Our target is an ANTAR domain-containing protein from Streptomyces: MRAGEVAWGDDLLDPAVVELRAEIARLRRGLSDRAVIDQALGMMMALVPCPHEQAGDLLMDVARRCGLSRREVAVALVATSEGSPFPEHLDHALRGALRRLHKAEGKS

Our starting antibody Fv, with each chain numbered sequentially, is: VH: EVKLVESGGGLVQPGGSLTLSCATSGFTFSKYDMYWVRQTPEKRLEWVAYIDDDGDVKYYSDAVKGRFTISRDNAKNTLFLQMSRLKSEDTAVYYCARDQHDRMAYWGQGTSVTVSS VL: DVVMTQTPLSLPVSLGDQASISCRSSQSVEELGGWTMLHWYLQKPGQSPKLLIYKVSNRASGVPDRFSGSGSGTDFTLKISRVEAEDLGVYFCSQNLLYEGVTFGGGTKLEIK

Predicted complex (target, then binder):
């Protein structure tokens, strides 16, 4: 694969090559962010358990409540599968999100 | 300094109504879930009600469900318990408590409610 | 409804003794891969309850290290390695399962022989 490799010589200075490399970097970051978010969604789908849409709602609720991105919450959640502790403020936020979801399903 | 001060207790007849207040200071009230817990004359602790930080989610013990209403005024840093159709079994010292990550880390001094003919 | 059973109801001790208090729940208080919201409170004479131990084994701020908590599933224990006069009072365990509200144990009075 030559995409993402350092270009030789004059290609590094070409404005069109610089723009393409920037776009590749943006796309790679987007794929990486999606991957960890999908892993976190899969974990919530299995552990709660819940459907995919509800896992997304939980992740967004926690992120909004904590002032974090969905990616930041997802990284913390996925890290627990490798033995890292889940930060206590995220634990509390997730318990709150589950209670709000439970109320929405069972009360109206 | 976290401070919780309950008020509004007193003597009331069975079937009566009473509203308890909990004035709070020393913390950002709107960030914390809150509880009411009562202590019976036999010294047993009984959880009464829970309310989340924005008042969206409320839970009640079975003993008070349908008769008591927990509420909060975040602008006035005050928690409330509206009690109706009071029974002798509701006689207790009522505490408000502030949540800290699903545990009751701070308690008030309590207010006494006596339901008697 | 979750029932929390404490034993003993009364625990007479001499100062300096080790004390042990048991709390048993009617169902597991472990949730969702590691949530164990099992807490201990101490109510000293004439005072409101105070948080002592949270999430089984974590000491609240200012609680001396002679207090320790342990257990899992349905069976939990609070130990005091050497009882001091300031430890006297009533100890309550509690649970906070996600959707069940809160339940307290019946209390254990720690008192001088």
């Amino acid at each position: 694969m030559r995409a993402g490799e350092v270009a030789w010589g004059d290609d590094l200075l070409d404005p069109a090559v610089v723009e393409l490399r920037a776009e590749i970097a943006r796309l790679r970051r987007g794929l990486s962010d999606r991957a960890v978010i999908d892993q976190a969604l899969g974990m919530m789908m299995a552990l709660v358990p819940c459907p995919h849409e509800q896992a997304g709602d939980l992740l967004m609720d926690v992120a909004r409540r904590c002032g974090l991105s969905r990616r930041e919450v997802a990284v913390a959640l996925v890290a627990t599968s490798e033995g890292s502790p889940f930060p206590e403020h995220l634990d509390h936020a997730l318990r709150g999100a589950l209670r709000r979801l439970h109320k929405a399903e069972g009360k109206s | 300094e976290v401070k919780l001060v309950e008020s509004g207790g007193g003597l009331v007849q069975p079937g009566g109504s009473l509203t308890l207040s909990c004035a709070t200071s020393g913390f950002t009230f709107s960030k914390y879930d809150m509880y009411w817990v009562r202590q019976t004359p036999e010294k047993r602790l009984e959880w009464v009600a829970y309310i989340d930080d924005d008042g969206d989610v409320k839970y009640y013990s079975d003993a008070v469900k349908g008769r008591f209403t927990i509420s909060r005024d975040n602008a006035k840093n005050t928690l409330f318990l509206q009690m109706s159709r009071l029974k002798s079994e509701d006689t207790a010292v009522y505490y408000c408590a502030r949540d800290q990550h699903d545990r009751m880390a701070y308690w008030g001094q309590g207010t006494s409610v006596t339901v008697s003919s | 409804d979750v029932v929390m059973t404490q034993t003993p109801l009364s625990l007479p001790v001499s100062l300096g003794d080790q004390a042990s208090i048991s709390c048993r729940s009617s169902q597991s208080v472990e949730e969702l891969g590691g949530w164990t919201m099992l807490h201990w409170y101490l109510q000293k004479p004439g005072q409101s309850p105070k948080l002592l131990i949270y999430k089984v084994s974590n000491r609240a701020s200012g609680v001396p290290d002679r207090f320790s908590g342990s257990g899992s599933g349905t069976d939990f224990t609070l130990k005091i390695s050497r009882v001091e006069a300031e430890d006297l009072g009533v100890y309550f365990c509690s649970q906070n399962l996600l959707y069940e509200g809160v339940t307290f144990g019946g209390g254990t009075k720690l008192e001088i022989k």

Every structure and binding outcome here comes from computational prediction rather than measurement.

## Round 1: light Leu97

We begin with light Leu97 to Glu, in CDR-L3, where the leucine only grazes target Arg95 and Arg99. This variant is predicted to be a weaker binder, so the starting sequence remains our working design.

Glutamate engages those arginines no better. Elsewhere, heavy Tyr50 settles against target Arg99, but heavy Asp56 loses its salt bridge to target Lys103. Simply placing an acid near arginines is apparently not enough.

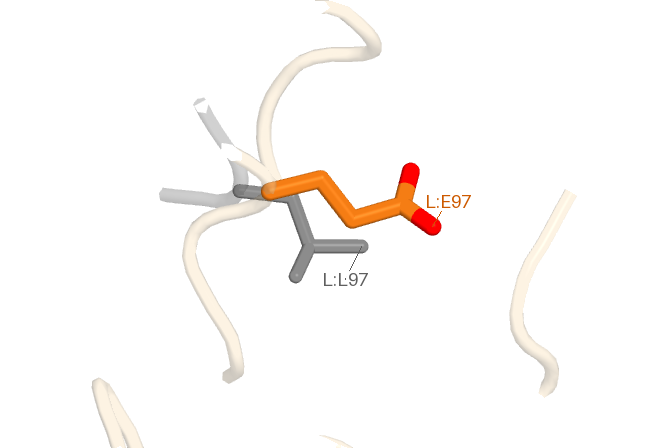
Light Leu97 (gray) to Glu (orange), with no target residue, blue in other close-ups, near enough to draw. In every panel, a dashed line is a polar contact in that particular model; the discussion ignores those that don't recur across predictions.

## Round 2: heavy Asp99

Next comes heavy Asp99 to Ala, in CDR-H3, where the aspartate just brushes target His92. The sequence containing alanine is predicted to bind far more loosely, and we keep aspartate.

The variant cannot be placed reliably on the target. So faint a contact does not explain the loss; perhaps the aspartate holds its loop in shape.

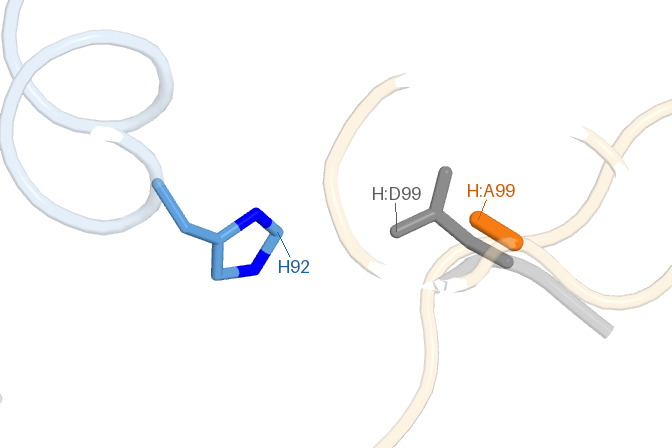
Heavy Asp99 to Ala, beside target His92.

## Round 3: light Asn96

Now take light Asn96 to Glu. This CDR-L3 residue makes a backbone hydrogen bond with target Arg95. Swap in glutamate and we get a stronger predicted binder, which becomes the working design.

Curiously, that hydrogen bond disappears, leaving only marginal contact with Arg95, while heavy Tyr50 gains a hydrogen bond to target Arg99. The glutamate forms no salt bridge, so the benefit may be indirect, with a longer side chain adjusting how the loops sit.

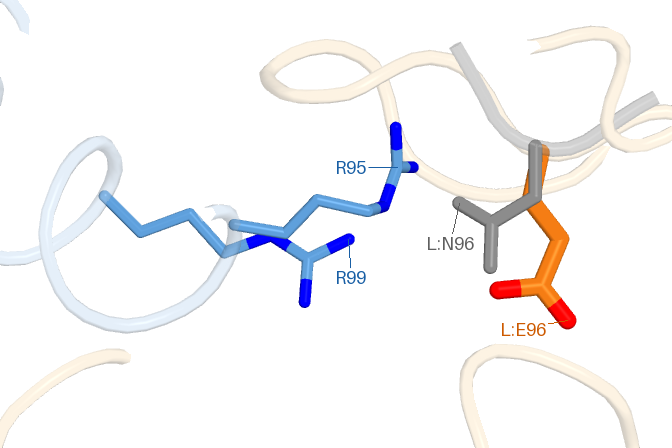
Light Asn96 to Glu, with target Arg95 and Arg99.

## Round 4: heavy Val57

In CDR-H2 we try heavy Val57 to Gln, replacing a residue that rests against target Arg99 and Arg100. In the prediction this seems binding-neutral, and valine stays.

Glutamine keeps only the Arg100 contact. Heavy Tyr50 loses its hydrogen bond, and heavy Asp56 releases target Lys103. Meanwhile, heavy Asp52 forms a salt bridge with target Arg65, and light Leu32 meets target Leu47. The gains and losses plausibly cancel.

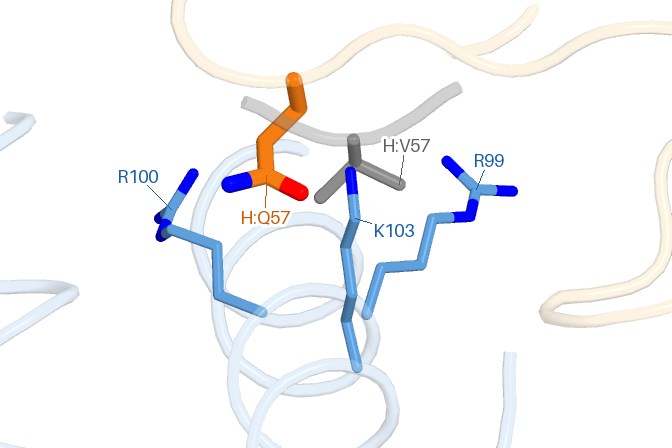
Heavy Val57 to Gln, with target Arg99, Arg100 and Lys103.

## Round 5: light Tyr99

What about light Tyr99 to Ser? This CDR-L3 ring lies against target Leu98, Arg99 and His102. Introduced here, serine is a large setback for predicted binding, so we keep tyrosine.

Serine makes no lasting contact, and neighboring light Leu98 loses its backbone hydrogen bond to target Arg99, although heavy Tyr50 gains packing there. Serine is probably too short to cover the surface the ring occupies.

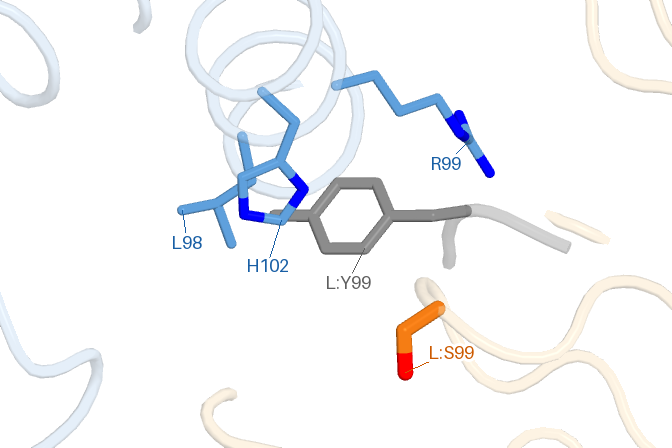
Light Tyr99 to Ser, with target Leu98, Arg99 and His102.

## Round 6: heavy Asp33

We turn to heavy Asp33 to Ser, in CDR-H1, where the aspartate lightly touches target His92 and Arg99. As a variant of the working design, this is a weaker predicted binder, and we drop it.

Serine has no stable target contact, and heavy Asp102 loses its hydrogen bond to target His92. That suggests Asp33 helps organize the interface around it.

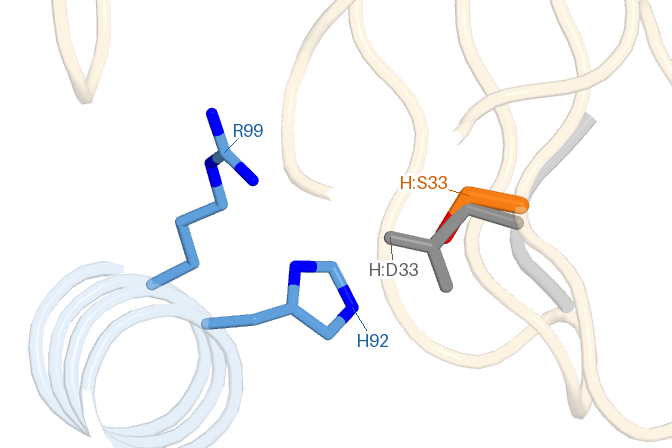
Heavy Asp33 to Ser, near target His92 and Arg99.

## Round 7: heavy Asp102

Now we change heavy Asp102 to Ile. This CDR-H3 aspartate hydrogen-bonds to target His92, leans on target Arg95, and forms salt bridges with both it and target Arg99. The resulting sequence is expected to bind far more loosely, so aspartate stays.

No trustworthy arrangement of the complex emerges. Isoleucine offers neither charge nor side-chain hydrogen bonds, and would presumably leave those arginines without a key partner.

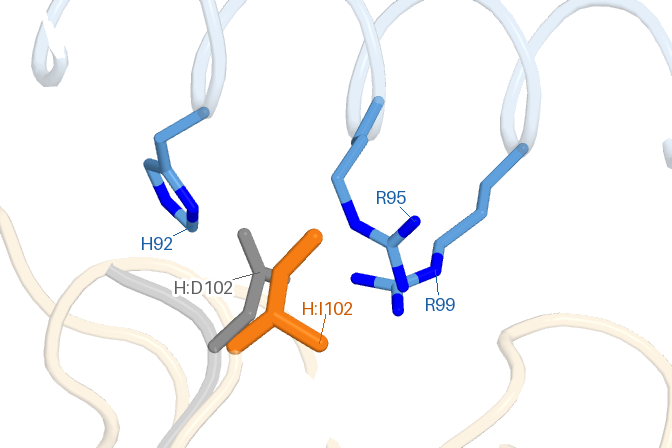
Heavy Asp102 to Ile, laid onto the earlier design's pose, with target His92, Arg95 and Arg99.

## Round 8: light Leu98

Consider light Leu98 to Lys, in CDR-L3. The leucine nestles against target Arg95, Leu98 and Arg99, with a backbone hydrogen bond to Arg99. Put in lysine and the modelled binder ends up much weaker, so we keep leucine.

Lysine retains the hydrogen bond and the contact with target Leu98, but loses packing against both arginines, whose charge probably repels it. A new salt bridge from heavy Asp33 to target Arg99 does not compensate, nor does light Leu32 reaching target Leu47.

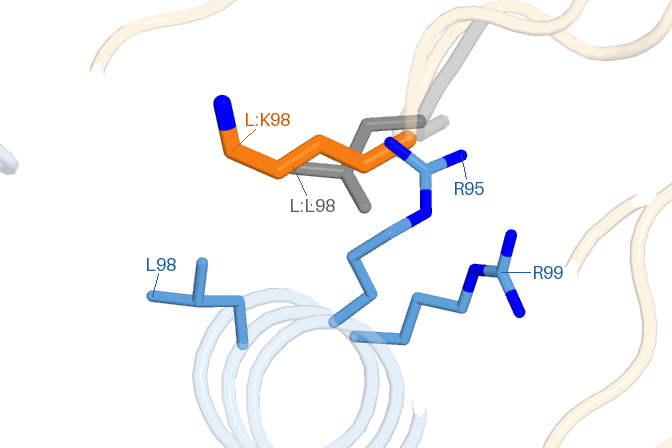
Light Leu98 to Lys, with target Arg95, Leu98 and Arg99.

## Round 9: light Gly33

Over in CDR-L1 we try light Gly33 to Leu, at a position with no consistent target contact. By prediction, this seems to help binding, and it joins light Glu96 in the working design.

Leucine now sits against target Leu77 and Phe86. The likely gain is burial of a hydrophobic patch that glycine, lacking a side chain, cannot reach.

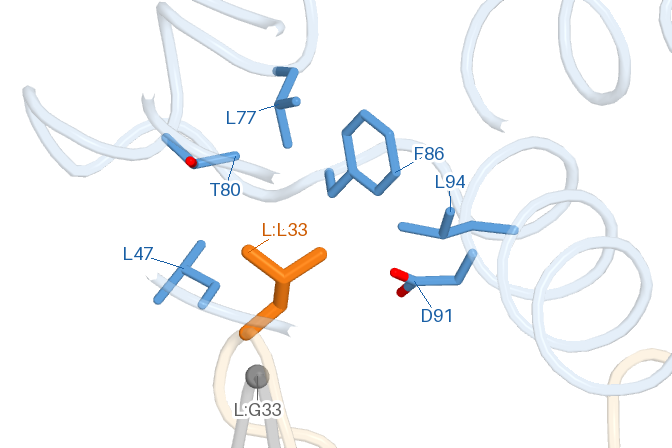
Light Gly33 to Leu, among target Leu47, Leu77, Thr80, Phe86, Asp91 and Leu94.

## Round 10: heavy His101

Next is heavy His101 to Phe, in CDR-H3. The histidine lies along target Glu88, His89 and His92, and hydrogen-bonds to Glu88. In this binder, phenylalanine is a neutral change for computed binding, and histidine stays.

The new ring keeps the packing without the hydrogen bond, so ring shape probably matters more here than polarity.

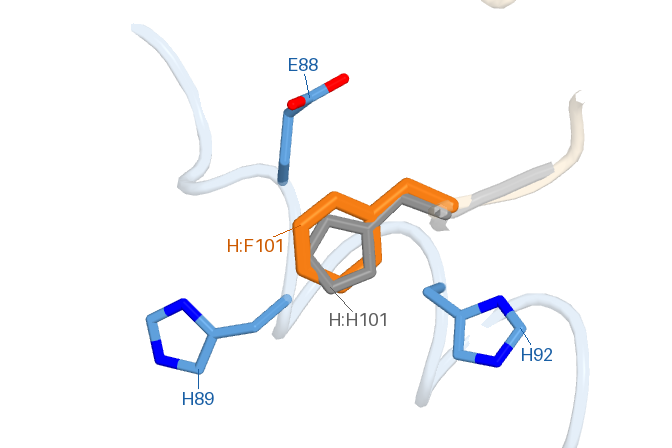
Heavy His101 to Phe, with target Glu88, His89 and His92.

## Round 11: heavy Lys31

We move to heavy Lys31 to Ser, in CDR-H1, where the lysine has no regular partner on the target. The variant is predicted to be an equally effective binder, and we retain lysine.

Serine finds no partner either, which suggests this position lies outside the interface.

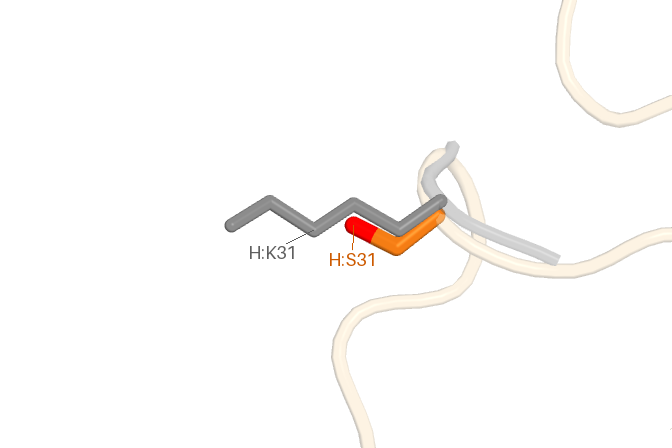
Heavy Lys31 to Ser, with no target residue near enough to draw.

## Round 12: light Met37

Now light Met37 to Ala shortens a CDR-L1 side chain that presses against target Arg95. This sequence binds with about the same predicted tightness, and methionine stays.

Alanine loses that contact, and light Trp35 rearranges. It gives up packing on target Leu94 and Arg95 and its hydrogen bond to target Asp91, instead touching target Glu88 and bonding to the backbone of target Phe86. Heavy Asp102 also ends up near the like-charged target Asp91. The tryptophan's new contacts may offset these costs.

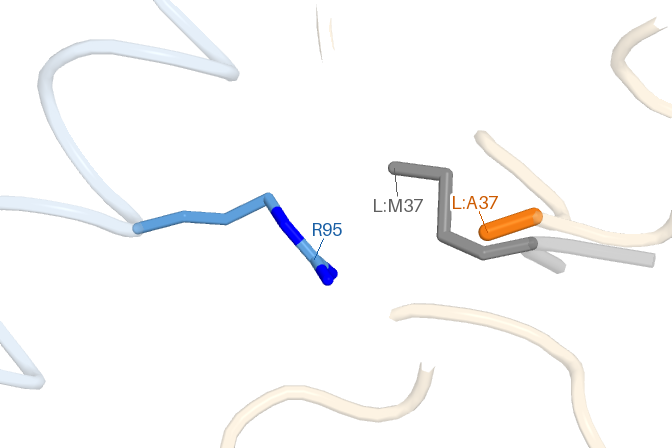
Light Met37 to Ala, beside target Arg95.

## Round 13: light Tyr99

We return to the ring covering target Leu98, Arg99 and His102, changing light Tyr99 to Asp. Swap in aspartate and the predicted binder is weaker, so tyrosine remains.

Aspartate touches and hydrogen-bonds to His102 but loses the other packing. Light Leu98 again loses its backbone hydrogen bond, while heavy Asp33 gains a salt bridge to target Arg99. As with serine, a small polar residue seems unable to replace the broad ring.

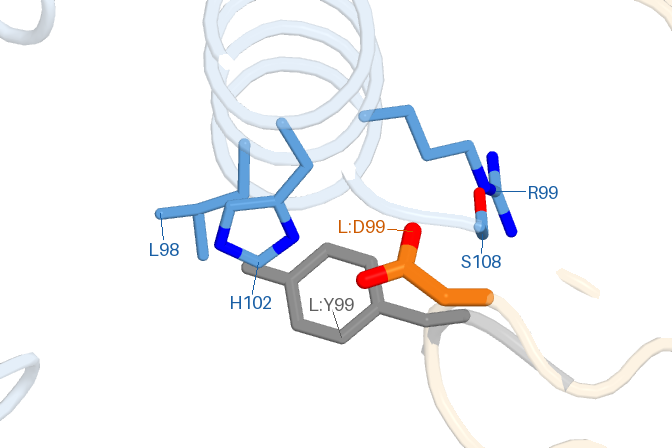
Light Tyr99 to Asp, with target Leu98, Arg99, His102 and Ser108.

## Round 14: light Leu32

Take light Leu32 to Val, in CDR-L1, where the leucine now contacts target Leu47. As modelled, this seems neutral for binding, and we keep leucine.

Valine meets target Val48 instead, apparently trading one hydrophobic contact for a comparable one.

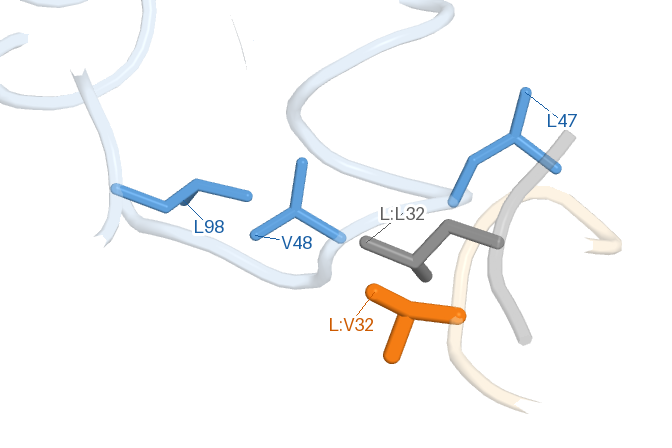
Light Leu32 to Val, with target Leu47, Val48 and Leu98.

## Round 15: light Glu96

Here light Glu96 to Gln removes the charge from a residue that only skims target Arg95. In our working design, this is a neutral change for predicted binding, and glutamate stays.

Glutamine restores the backbone hydrogen bond to Arg95 that asparagine makes. Since the two longer residues perform alike, length probably counts for more than charge or that bond.

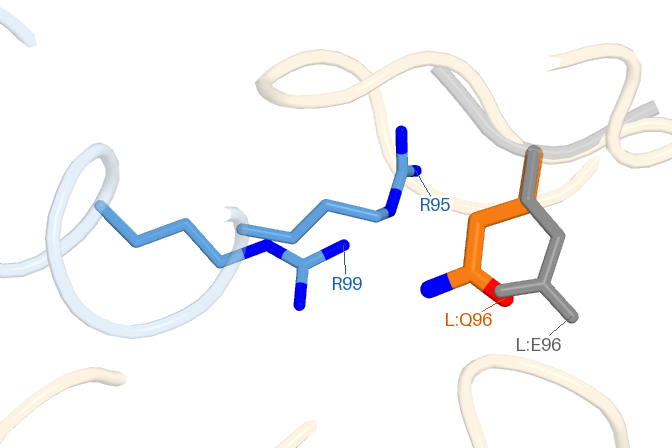
Light Glu96 to Gln, with target Arg95 and Arg99.

## What the predictions favor

The best design carries light Asn96 to Glu and light Gly33 to Leu: VH: EVKLVESGGGLVQPGGSLTLSCATSGFTFSKYDMYWVRQTPEKRLEWVAYIDDDGDVKYYSDAVKGRFTISRDNAKNTLFLQMSRLKSEDTAVYYCARDQHDRMAYWGQGTSVTVSS VL: DVVMTQTPLSLPVSLGDQASISCRSSQSVEELLGWTMLHWYLQKPGQSPKLLIYKVSNRASGVPDRFSGSGSGTDFTLKISRVEAEDLGVYFCSQELLYEGVTFGGGTKLEIK

It is predicted to bind far better than the start, though its modelled interface is only moderately confident.

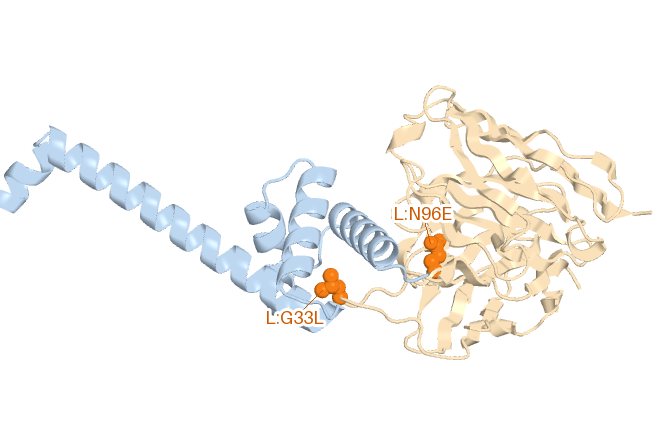
The whole complex, target pale blue and binder pale orange, with light Glu96 and Leu33 as orange spheres.

So what does this target want? The predictions favor a grip on the helix bearing target His92, Arg95 and Arg99. That means an acid at heavy 102, an uncharged hydrophobic side chain at light 98, and a broad ring at light 99. They also favor keeping heavy Asp33 and Asp99, despite their faint contacts.

The predicted gains come from a hydrophobic residue at light 33, reaching target Leu77 and Phe86, and from glutamate at light 96, where glutamine does as well. Heavy 31, 57 and 101 and light 32 and 37 tolerate the changes tried. The things to avoid are removing those heavy-chain acids, putting a small polar residue at light 99, and introducing glutamate at light 97 or lysine at light 98.